The target is a bacterial glycosyltransferase subfamily 4-like N-terminal domain-containing protein.

Target sequence: MKIAHLVLSNVYAGIEQHVNELILEQQKECEVILICNAEIEDKFDSSNIVIIKNFSRKSPLGLLKLFLLIKKMNLDLIHTHGSKTSSIINSIRKLINIKHVATAHGIKKKTTPFLKADNCTWY

Starting nanobody, numbered sequentially along the chain: QVQLQESGGGLVQAGGSLRLSCAVSGITLYILTLYWYRQAPGKQRELVAIIYRRGRTDYADSAKGRFTISRDNTKNTVYLQMDNLKPEDTAVYYCNAVRYGVQYWGQGTQVTVSS

Modelled complex:
């Protein structure tokens, strides 16, 4: 099973720290790839990372580049973090036929967010 | 080109110790997460220990408390210190690295623990 996490943040804070811990647990059983900006890449413990350069959510070329990148990975699942990132994947996921999981902000309990019917999870 | 080379294997009595080395060439160690795997005859390859590029470590249950993974970035080398060795630790030990979806494997080093 091949999973990607998509994190488009320019800073490393609580969400990104949670993603780091989630990846370390998941990679014990799955192939896990992190897709992130170059600015925060070195803050993650995993080295199985794909860097997005010069991405703009408002650029048609940026969206096409992201689509082609994701399609090339042959993923079983993509996990987005934050509403803007989730919206971007929602706009293209029918074209790439990938399962999509989205995690909202906030911590209720520490849990691993996997496939949920509403595409919203808690920690 | 990227190469991983294990060394330090050998024959040791139960209760003894060995230190394995994984020398990395062709890429800088501090950007890599390295894994130690082992494979006993007739068994599947199993994870033993991980050292992440930022220094965090993880261990399989069979290795916890007995094995210690470490790195020396100036020598571009990862170590596996194996203490209180048992006959069930007999295996070929492999180091492995992953970067940008590419896996690199060493050739392995034999560890044999006699009772």
């Amino acid at each position: 099973m091949k999973i990607a996490h998509l994190v488009l943040s320019n800073v490393y804070a609580g969400i990104e720290q949670h993603v780091n811990e989630l990846i370390l647990e998941q990679q014990k059983e799955c192939e896990v790839i992190l897709i992130c900006n170059a600015e925060i890449e070195d803050k993650f413990d995993s080295s199985n990372i794909v860097i997005i350069k010069n991405f703009s959510r408002k650029s048609p070329l940026g969206l096409l580049k992201l689509f082609l990148l994701i399609k090339k990975m042959n993923l079983d699942l993509i996990h987005t973090h934050g509403s803007k990132t989730s919206s971007i994947i929602n706009s293209i996921r029918k074209l790439i036929n990938i399962k999509h999981v989205a995690t909202a902000h906030g911590i209720k309990k520490k849990t691993t967010p996997f496939l949920k019917a509403d595409n919203c999870t808690w920690y | 080109q990227v190469q991983l080379q294990e060394s330090g294997g050998g024959l040791v009595q139960a209760g003894g110790s060995l230190r394995l080395s994984c020398a990395v060439s062709g890429i800088t160690l501090y950007i890599l997460t390295l894994y130690w795997y082992r494979q006993a005859p007739g068994k599947q390859r199993e994870l033993v220990a991980i050292i992440y590029r930022r220094g965090r470590t993880d261990y399989a249950d069979s290795a916890k408390g007995r094995f210690t993974i470490s790195r020396d970035n100036t020598k571009n080398t990862v170590y596996l210190q194996m203490d209180n060795l048992k006959p069930e630790d007999t295996a070929v030990y492999y180091c492995n690295a992953v970067r940008y979806g590419v896996q690199y494997w060493g050739q392995g080093t034999q560890v044999t623990v006699s009772s």

All structures and outcomes here come from computation, and none has been measured experimentally.

Re: R54F on this binder, the variant is predicted to bind the target more loosely than the starting design. The change replaces a flexible, positive side chain in CDR2 with an aromatic ring. Neither version can be placed reliably on the target, so no contact explains the loss. The starting design remains the running best.

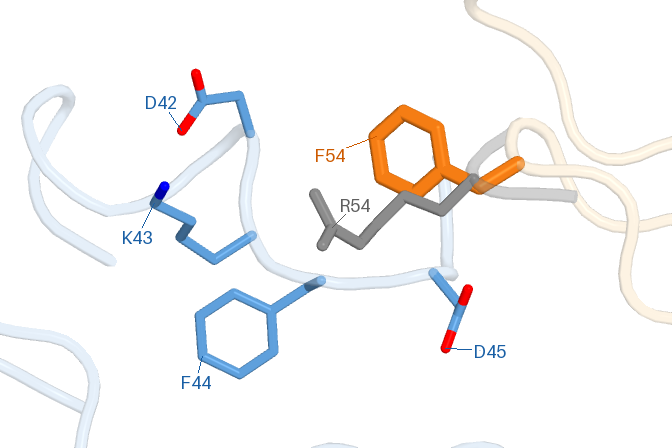
R54F near target D42, K43, F44 and D45, with the old side chain in gray, the new one in orange and target residues in blue. These views use one predicted model apiece and draw its polar contacts as dashes; a bond that most other predictions lack is treated as absent in the text.

R56I in the binder: likely a poorer binder than the running best. Another CDR2 arginine gives way to a hydrophobic residue, this time a branched one. The loop may prefer charged or polar side chains here, but with both poses uncertain that is only a guess. The binder keeps R56.

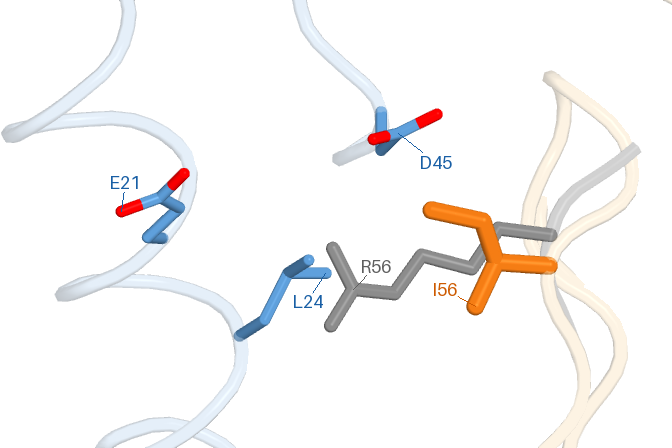
R56I with target E21, L24 and D45.

Here Y35N+G101F is examined. Predicted binding to the target is diminished by it. CDR1 loses an aromatic ring, while CDR3 gains one in place of a flexible glycine. The binder still has no dependable placement, and the effects of the two changes cannot be separated. Both are dropped.

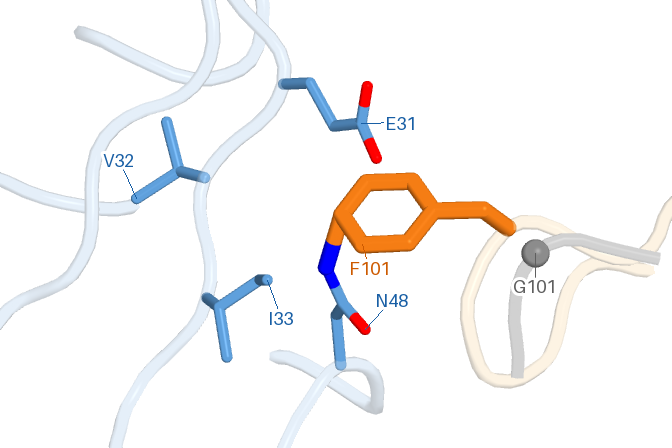
G101F near target E31, V32, I33 and N48, with the old binder laid onto the new pose.

Y100E is predicted to improve binding greatly. With glutamate at this CDR3 position, the binder takes up a well-defined pose for the first time, and the backbone of its E100 hydrogen bonds to target N48. A backbone bond does not require glutamate, so this contact does not explain the size of the gain. Losing the bulky ring or adding negative charge may help the loop settle. This variant becomes the running best.

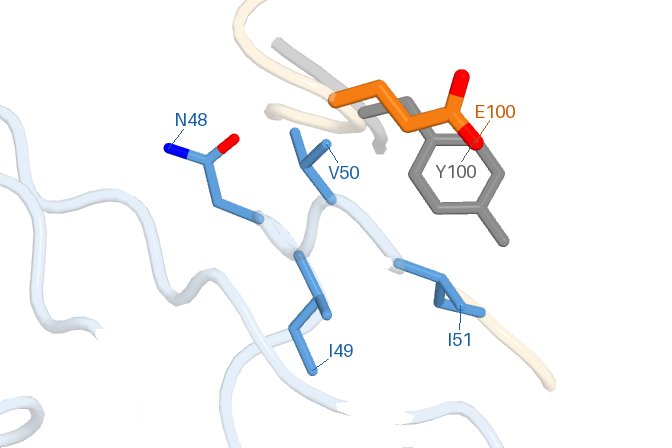
Y100E with target N48, I49, V50 and I51.

In the presence of R53P+R54K, modelled binding to the target appears sharply diminished. In the running best, both CDR2 arginines hold the target. Binder R53 forms a salt bridge with target E41, hydrogen bonds to the backbone of E41, F44 and S46, and rests against S47. Binder R54 pairs with target D45, bonds to the backbone of D42 and lies along K43, F44 and D45.

After the changes, the pose is no longer well defined. Proline cannot donate hydrogen bonds and restricts the loop, while lysine keeps the charge but lacks arginine's broad, flat bonding group. Either could contribute, and both arginines stay.

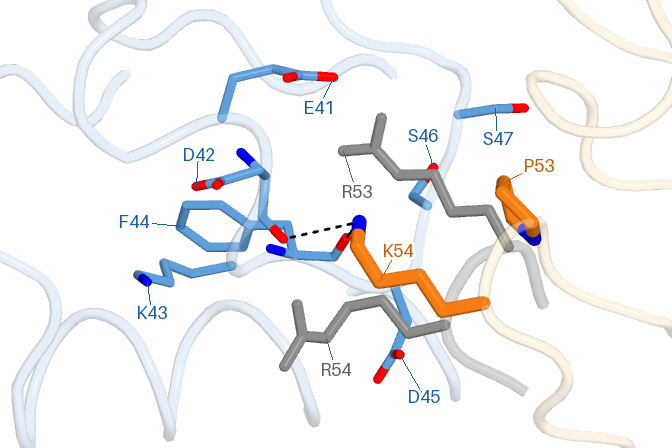
R53P+R54K with the target stretch from E41 to S47.

Re: D58K on this binder, the variant is expected to bind the target far more loosely. D58, in CDR2, forms a salt bridge with target K28, and reversing its charge leaves the binder without a reliable placement. A plausible reading is that the interface, as it stands, cannot afford to trade that attraction for repulsion. The change is not carried forward.

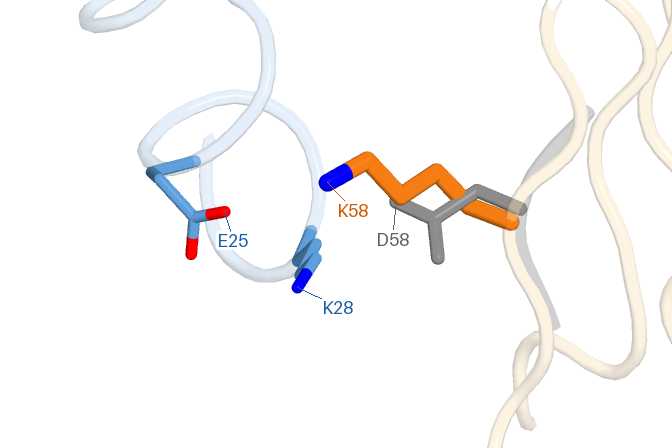
D58K with target E25 and K28.

R54K+D58Q in the binder: likely a much poorer binder than the running best. Binder K54 still lies against target K43 and D45, but its hydrogen bond moves from the backbone of D42 to that of K43, and the D45 salt bridge and F44 contact disappear. The binder's neutral Q58 only grazes target L24, E25 and K28, with no salt bridge. Losing charge pairing at both CDR2 positions probably matters, though the share of each is unknown. Neither change is kept.

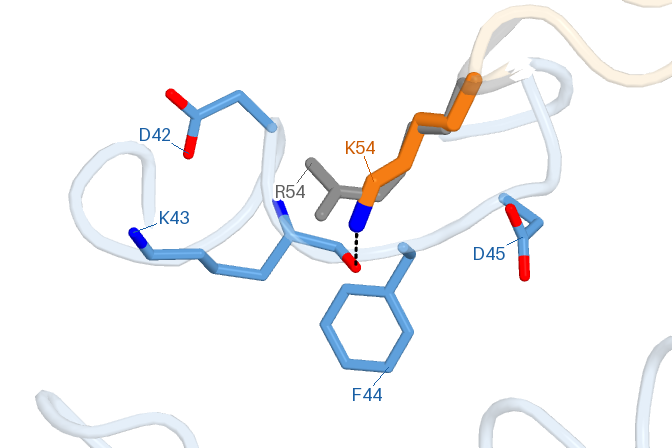
R54K with target D42, K43, F44 and D45.

Here E100H is examined. Computed binding to the target is diminished by it. The backbone bond from binder E100 to target N48 is lost, and H100 merely brushes target S47, I49 and N48. Elsewhere, binder Y35 stops packing against target Q27. This suggests that the side chain at position 100 influences how the binder sits, beyond its own contacts. E100 is retained.

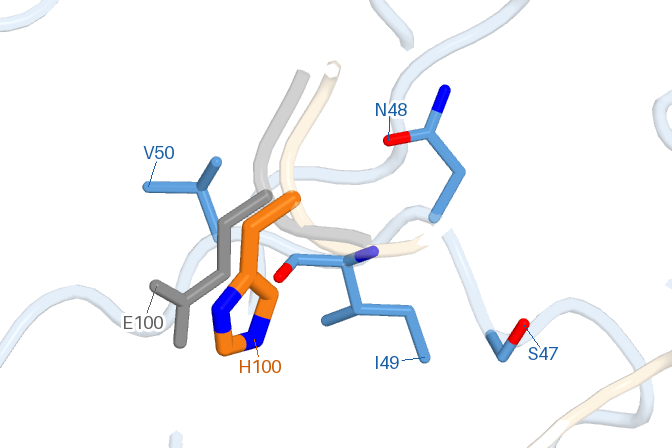
E100H with target S47, N48, I49 and V50.

L32H is predicted to weaken binding severely. L32, in CDR1, makes only glancing contact with target S47, yet with histidine there the pose becomes uncertain. So light a contact does not account for the result. The leucine may instead support the shape of the binder's own loop in a way that a polar ring cannot. L32 stays.

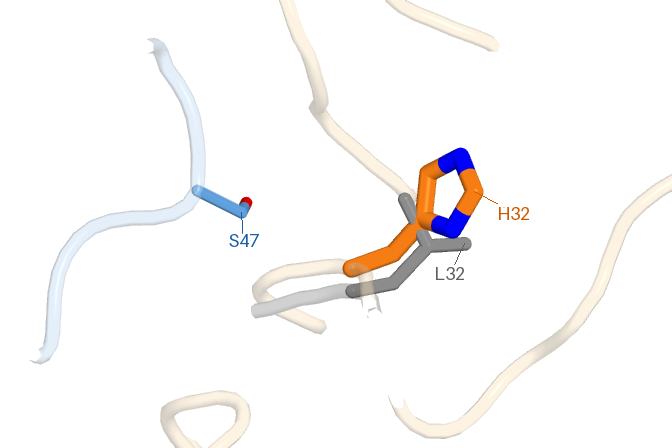
L32H with target S47.

In the presence of Y52A+G101K, predicted binding appears greatly diminished. Beforehand, Y52 in CDR2 lies against target L24 and D45 and hydrogen bonds to Q27, while the backbone of G101 in CDR3 bonds to target N48. The variant has no trustworthy pose. Alanine removes both the ring and the hydroxyl, which could be costly, but the long, charged lysine arrives at the same time and may also contribute. The running best is unchanged.

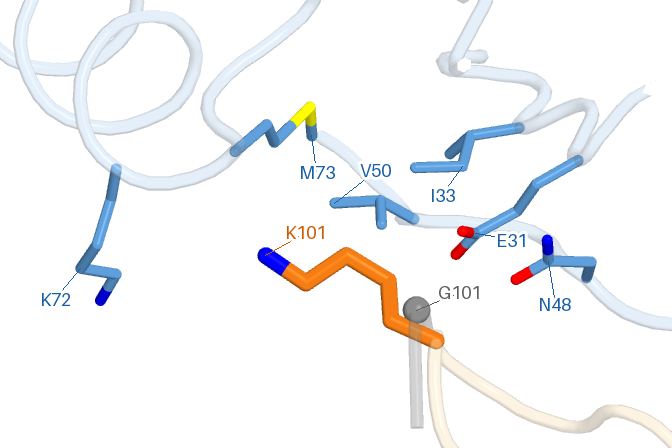
G101K with target E31, I33, N48, V50, K72 and M73.

Re: L34M+G101N on this binder, the variant is predicted to bind the target more tightly. Binder N101 keeps the backbone bond to target N48 and uses its small amide side chain to hydrogen bond to target K2 and pack against I33, both in strands. Position 34 in CDR1 has no consistent target contact as either leucine or methionine. The new contacts offer a possible explanation, but an indirect effect of M34 cannot be excluded. Both changes enter the running best.

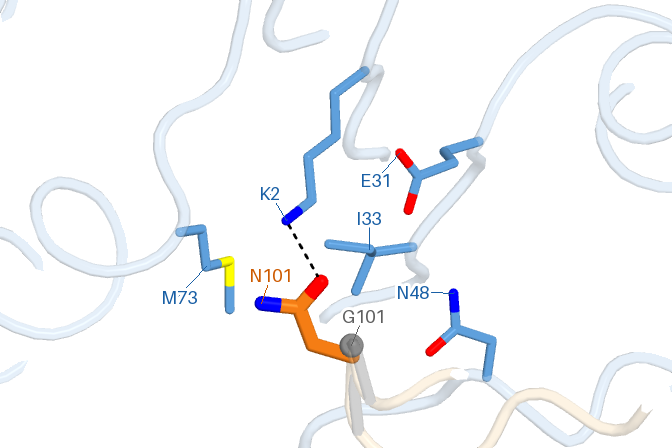
G101N with target K2, E31, I33, N48 and M73.

D58K+V98K in the binder: likely a far poorer binder than the running best. Binder position 58 sits between opposite charges on a target helix. Aspartate pairs with target K28 while lying close to the like charge of E25. Lysine reverses this, pairing with target E25 while pressed against the positive K28.

In CDR3, K98 keeps valine's backbone bond to target S47 and its packing against N48. Binder Y35 also loses its packing against target Q27. A new salt bridge is evidently no guarantee of a gain, and the pair is dropped.

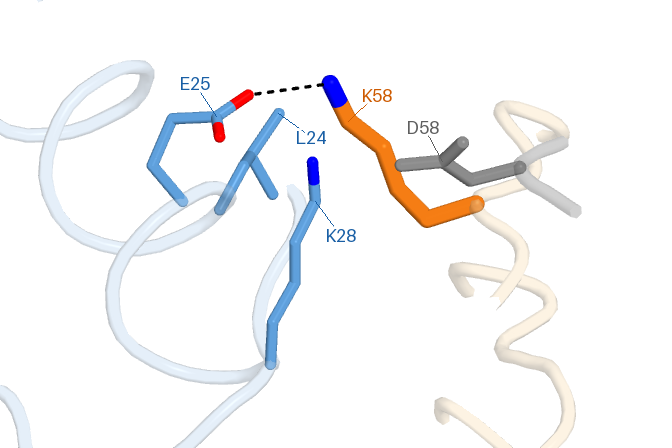
D58K with target L24, E25 and K28.

Here I31K is examined. Predicted binding to the target is essentially unaffected by it. Isoleucine and lysine at this CDR1 position both just skim target S47. Tolerance of such different residues suggests that the side chain has little to do at the interface. The running best keeps I31.

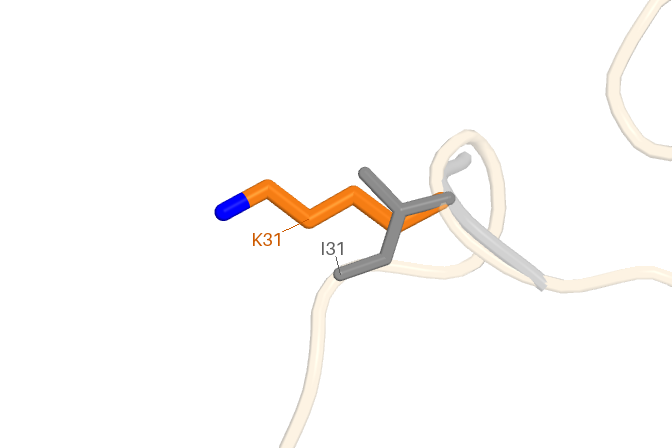
I31K, with no target residue close enough to be drawn.

Y52F+R54S is expected to weaken binding greatly. Binder F52 still packs against target L24 and D45, but without the hydroxyl it cannot hydrogen bond to Q27. The binder's short S54 hydrogen bonds to target D45, giving up arginine's salt bridge there, its bond to the D42 backbone and its packing along K43 and D45. Both changes thin out the polar contacts of CDR2, so either may be responsible. Neither is kept.

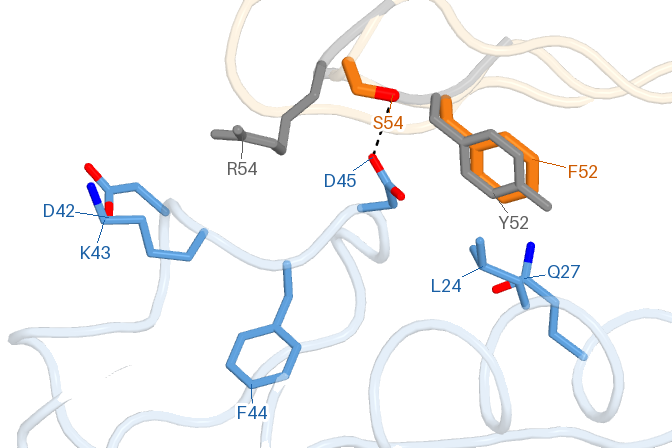
Y52F+R54S with target L24, Q27, D42, K43, F44 and D45.

In the presence of V98K, modelled binding to the target appears enhanced. Binder K98 retains the backbone bond to target S47 and the packing against N48, and adds a bond between its own backbone and that of N48. No salt bridge appears, so the benefit may come from better alignment of CDR3 with the target loop. Since D58K+V98K starts from the same design, the loss in that variant can now be traced to adding D58K. V98K joins the running best.

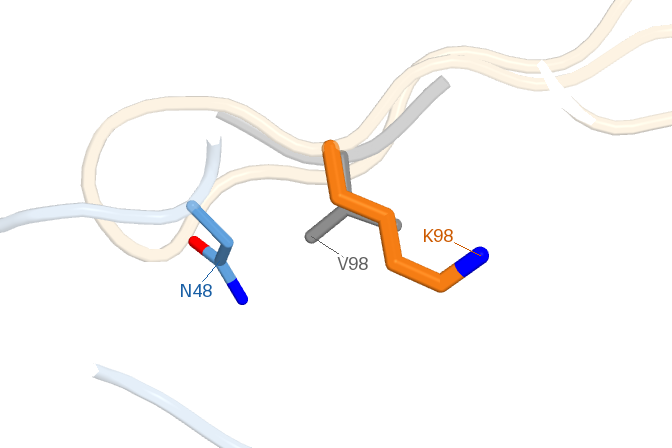
V98K with target N48.

Re: T33D+D58K on this binder, the variant is predicted to bind the target more tightly. In CDR1, T33 hydrogen bonds to the backbone of target D45 and, through its own backbone, to S47. D33 gives up the former and keeps the latter. It also packs against and bonds to target S46 and S47, and bonds to the backbone of S47 and N48. A carboxylate is well suited to accepting hydrogen bonds from serine hydroxyls and backbone amides.

Binder K58 trades the salt bridge with target K28 for one with E25, and lies against L24 and K28. Other contacts shift too. The backbone of binder I31 now bonds to target S47, binder I50 meets target Q27, and binder Y52 meets target S46. Binder Y35 loses its hold on target Q27, and binder R54 no longer packs against target D45.

Because D58K is harmful in earlier variants, D33 may either outweigh its cost or reseat the binder so that lysine fits. T33D is not tested alone, which leaves the question open. Both changes are carried forward.

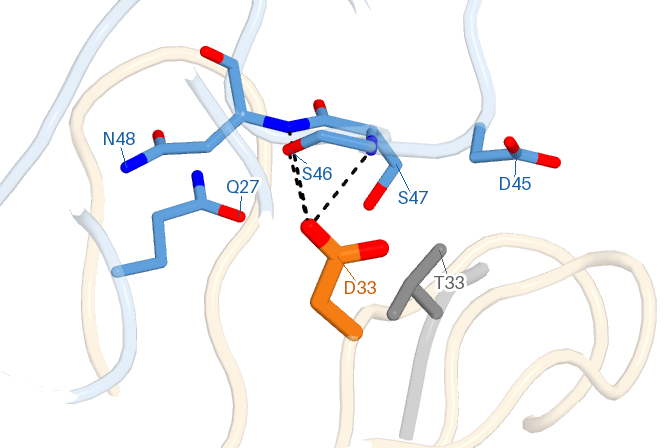
T33D with target Q27, D45, S46, S47 and N48.

D33N+E100R in the binder: likely a much poorer binder than the running best. Before the changes, binder D33 grips target S46 to N48, and binder E100 bonds backbone to backbone with target S47. Afterwards, no reliable pose remains. Neutral asparagine is a weaker hydrogen bond acceptor than aspartate, and arginine reverses the charge at a position where glutamate outperforms tyrosine and histidine. Either might unsettle the interface, and both changes are dropped.

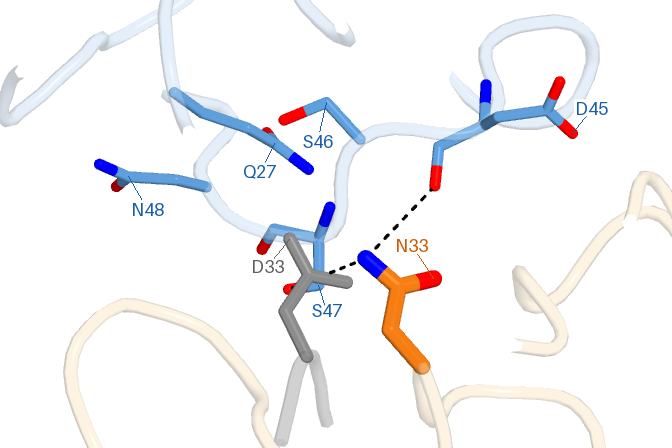
D33N with target Q27, D45, S46, S47 and N48.

The best design overall carries T33D+L34M+D58K+V98K+Y100E+G101N. It has a confidently modelled interface and is predicted to bind far better than the starting nanobody.

Final sequence: QVQLQESGGGLVQAGGSLRLSCAVSGITLYILDMYWYRQAPGKQRELVAIIYRRGRTKYADSAKGRFTISRDNTKNTVYLQMDNLKPEDTAVYYCNAKRENVQYWGQGTQVTVSS

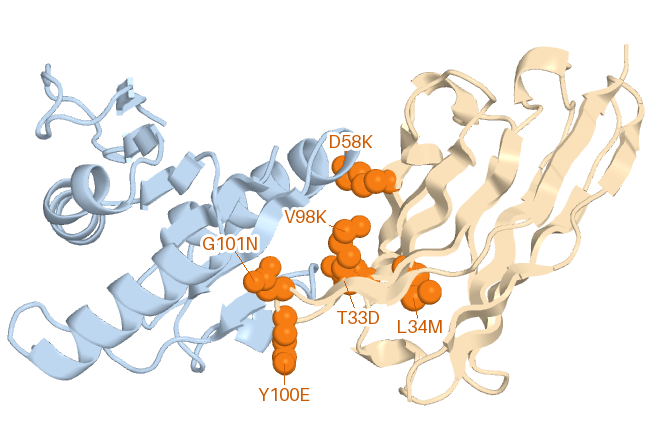
The whole final complex, with the target in pale blue, the binder in pale orange and the side chains that differ from the start as orange spheres.

The predictions favor a binder that grips the target from E41 to N48 with hydrogen bonds, many of them involving backbone. In CDR2, that means arginine at 53 and 54, long enough to reach the target backbone, with R53 also pairing with target E41. In CDR1, aspartate at 33 suits target S46, S47 and N48. In CDR3, lysine at 98, glutamate at 100 and asparagine at 101 bond to the same loop through their backbones, and the small amide of N101 extends the interface to target K2 and I33.

Against the target helix from E21 to K28, the favored design combines packing with charge pairing. Binder L47 and I50 supply hydrophobic surface, Y52 offers a ring to target L24 and a hydroxyl to Q27, and binder R56 pairs with target E21 and D45. Lysine at binder position 58 is favored only together with D33, and aspartate does better there otherwise.

In the binder, the predictions argue against hydrophobic replacements for R54 or R56, histidine at 32, and tyrosine or histidine at 100. They also disfavor combined changes that strip the polar groups of Y52 or R53 or the charge of D33. Light contact is a poor guide to what can be altered, since position 31 tolerates lysine while histidine at neighboring position 32 costs the binder its predicted pose.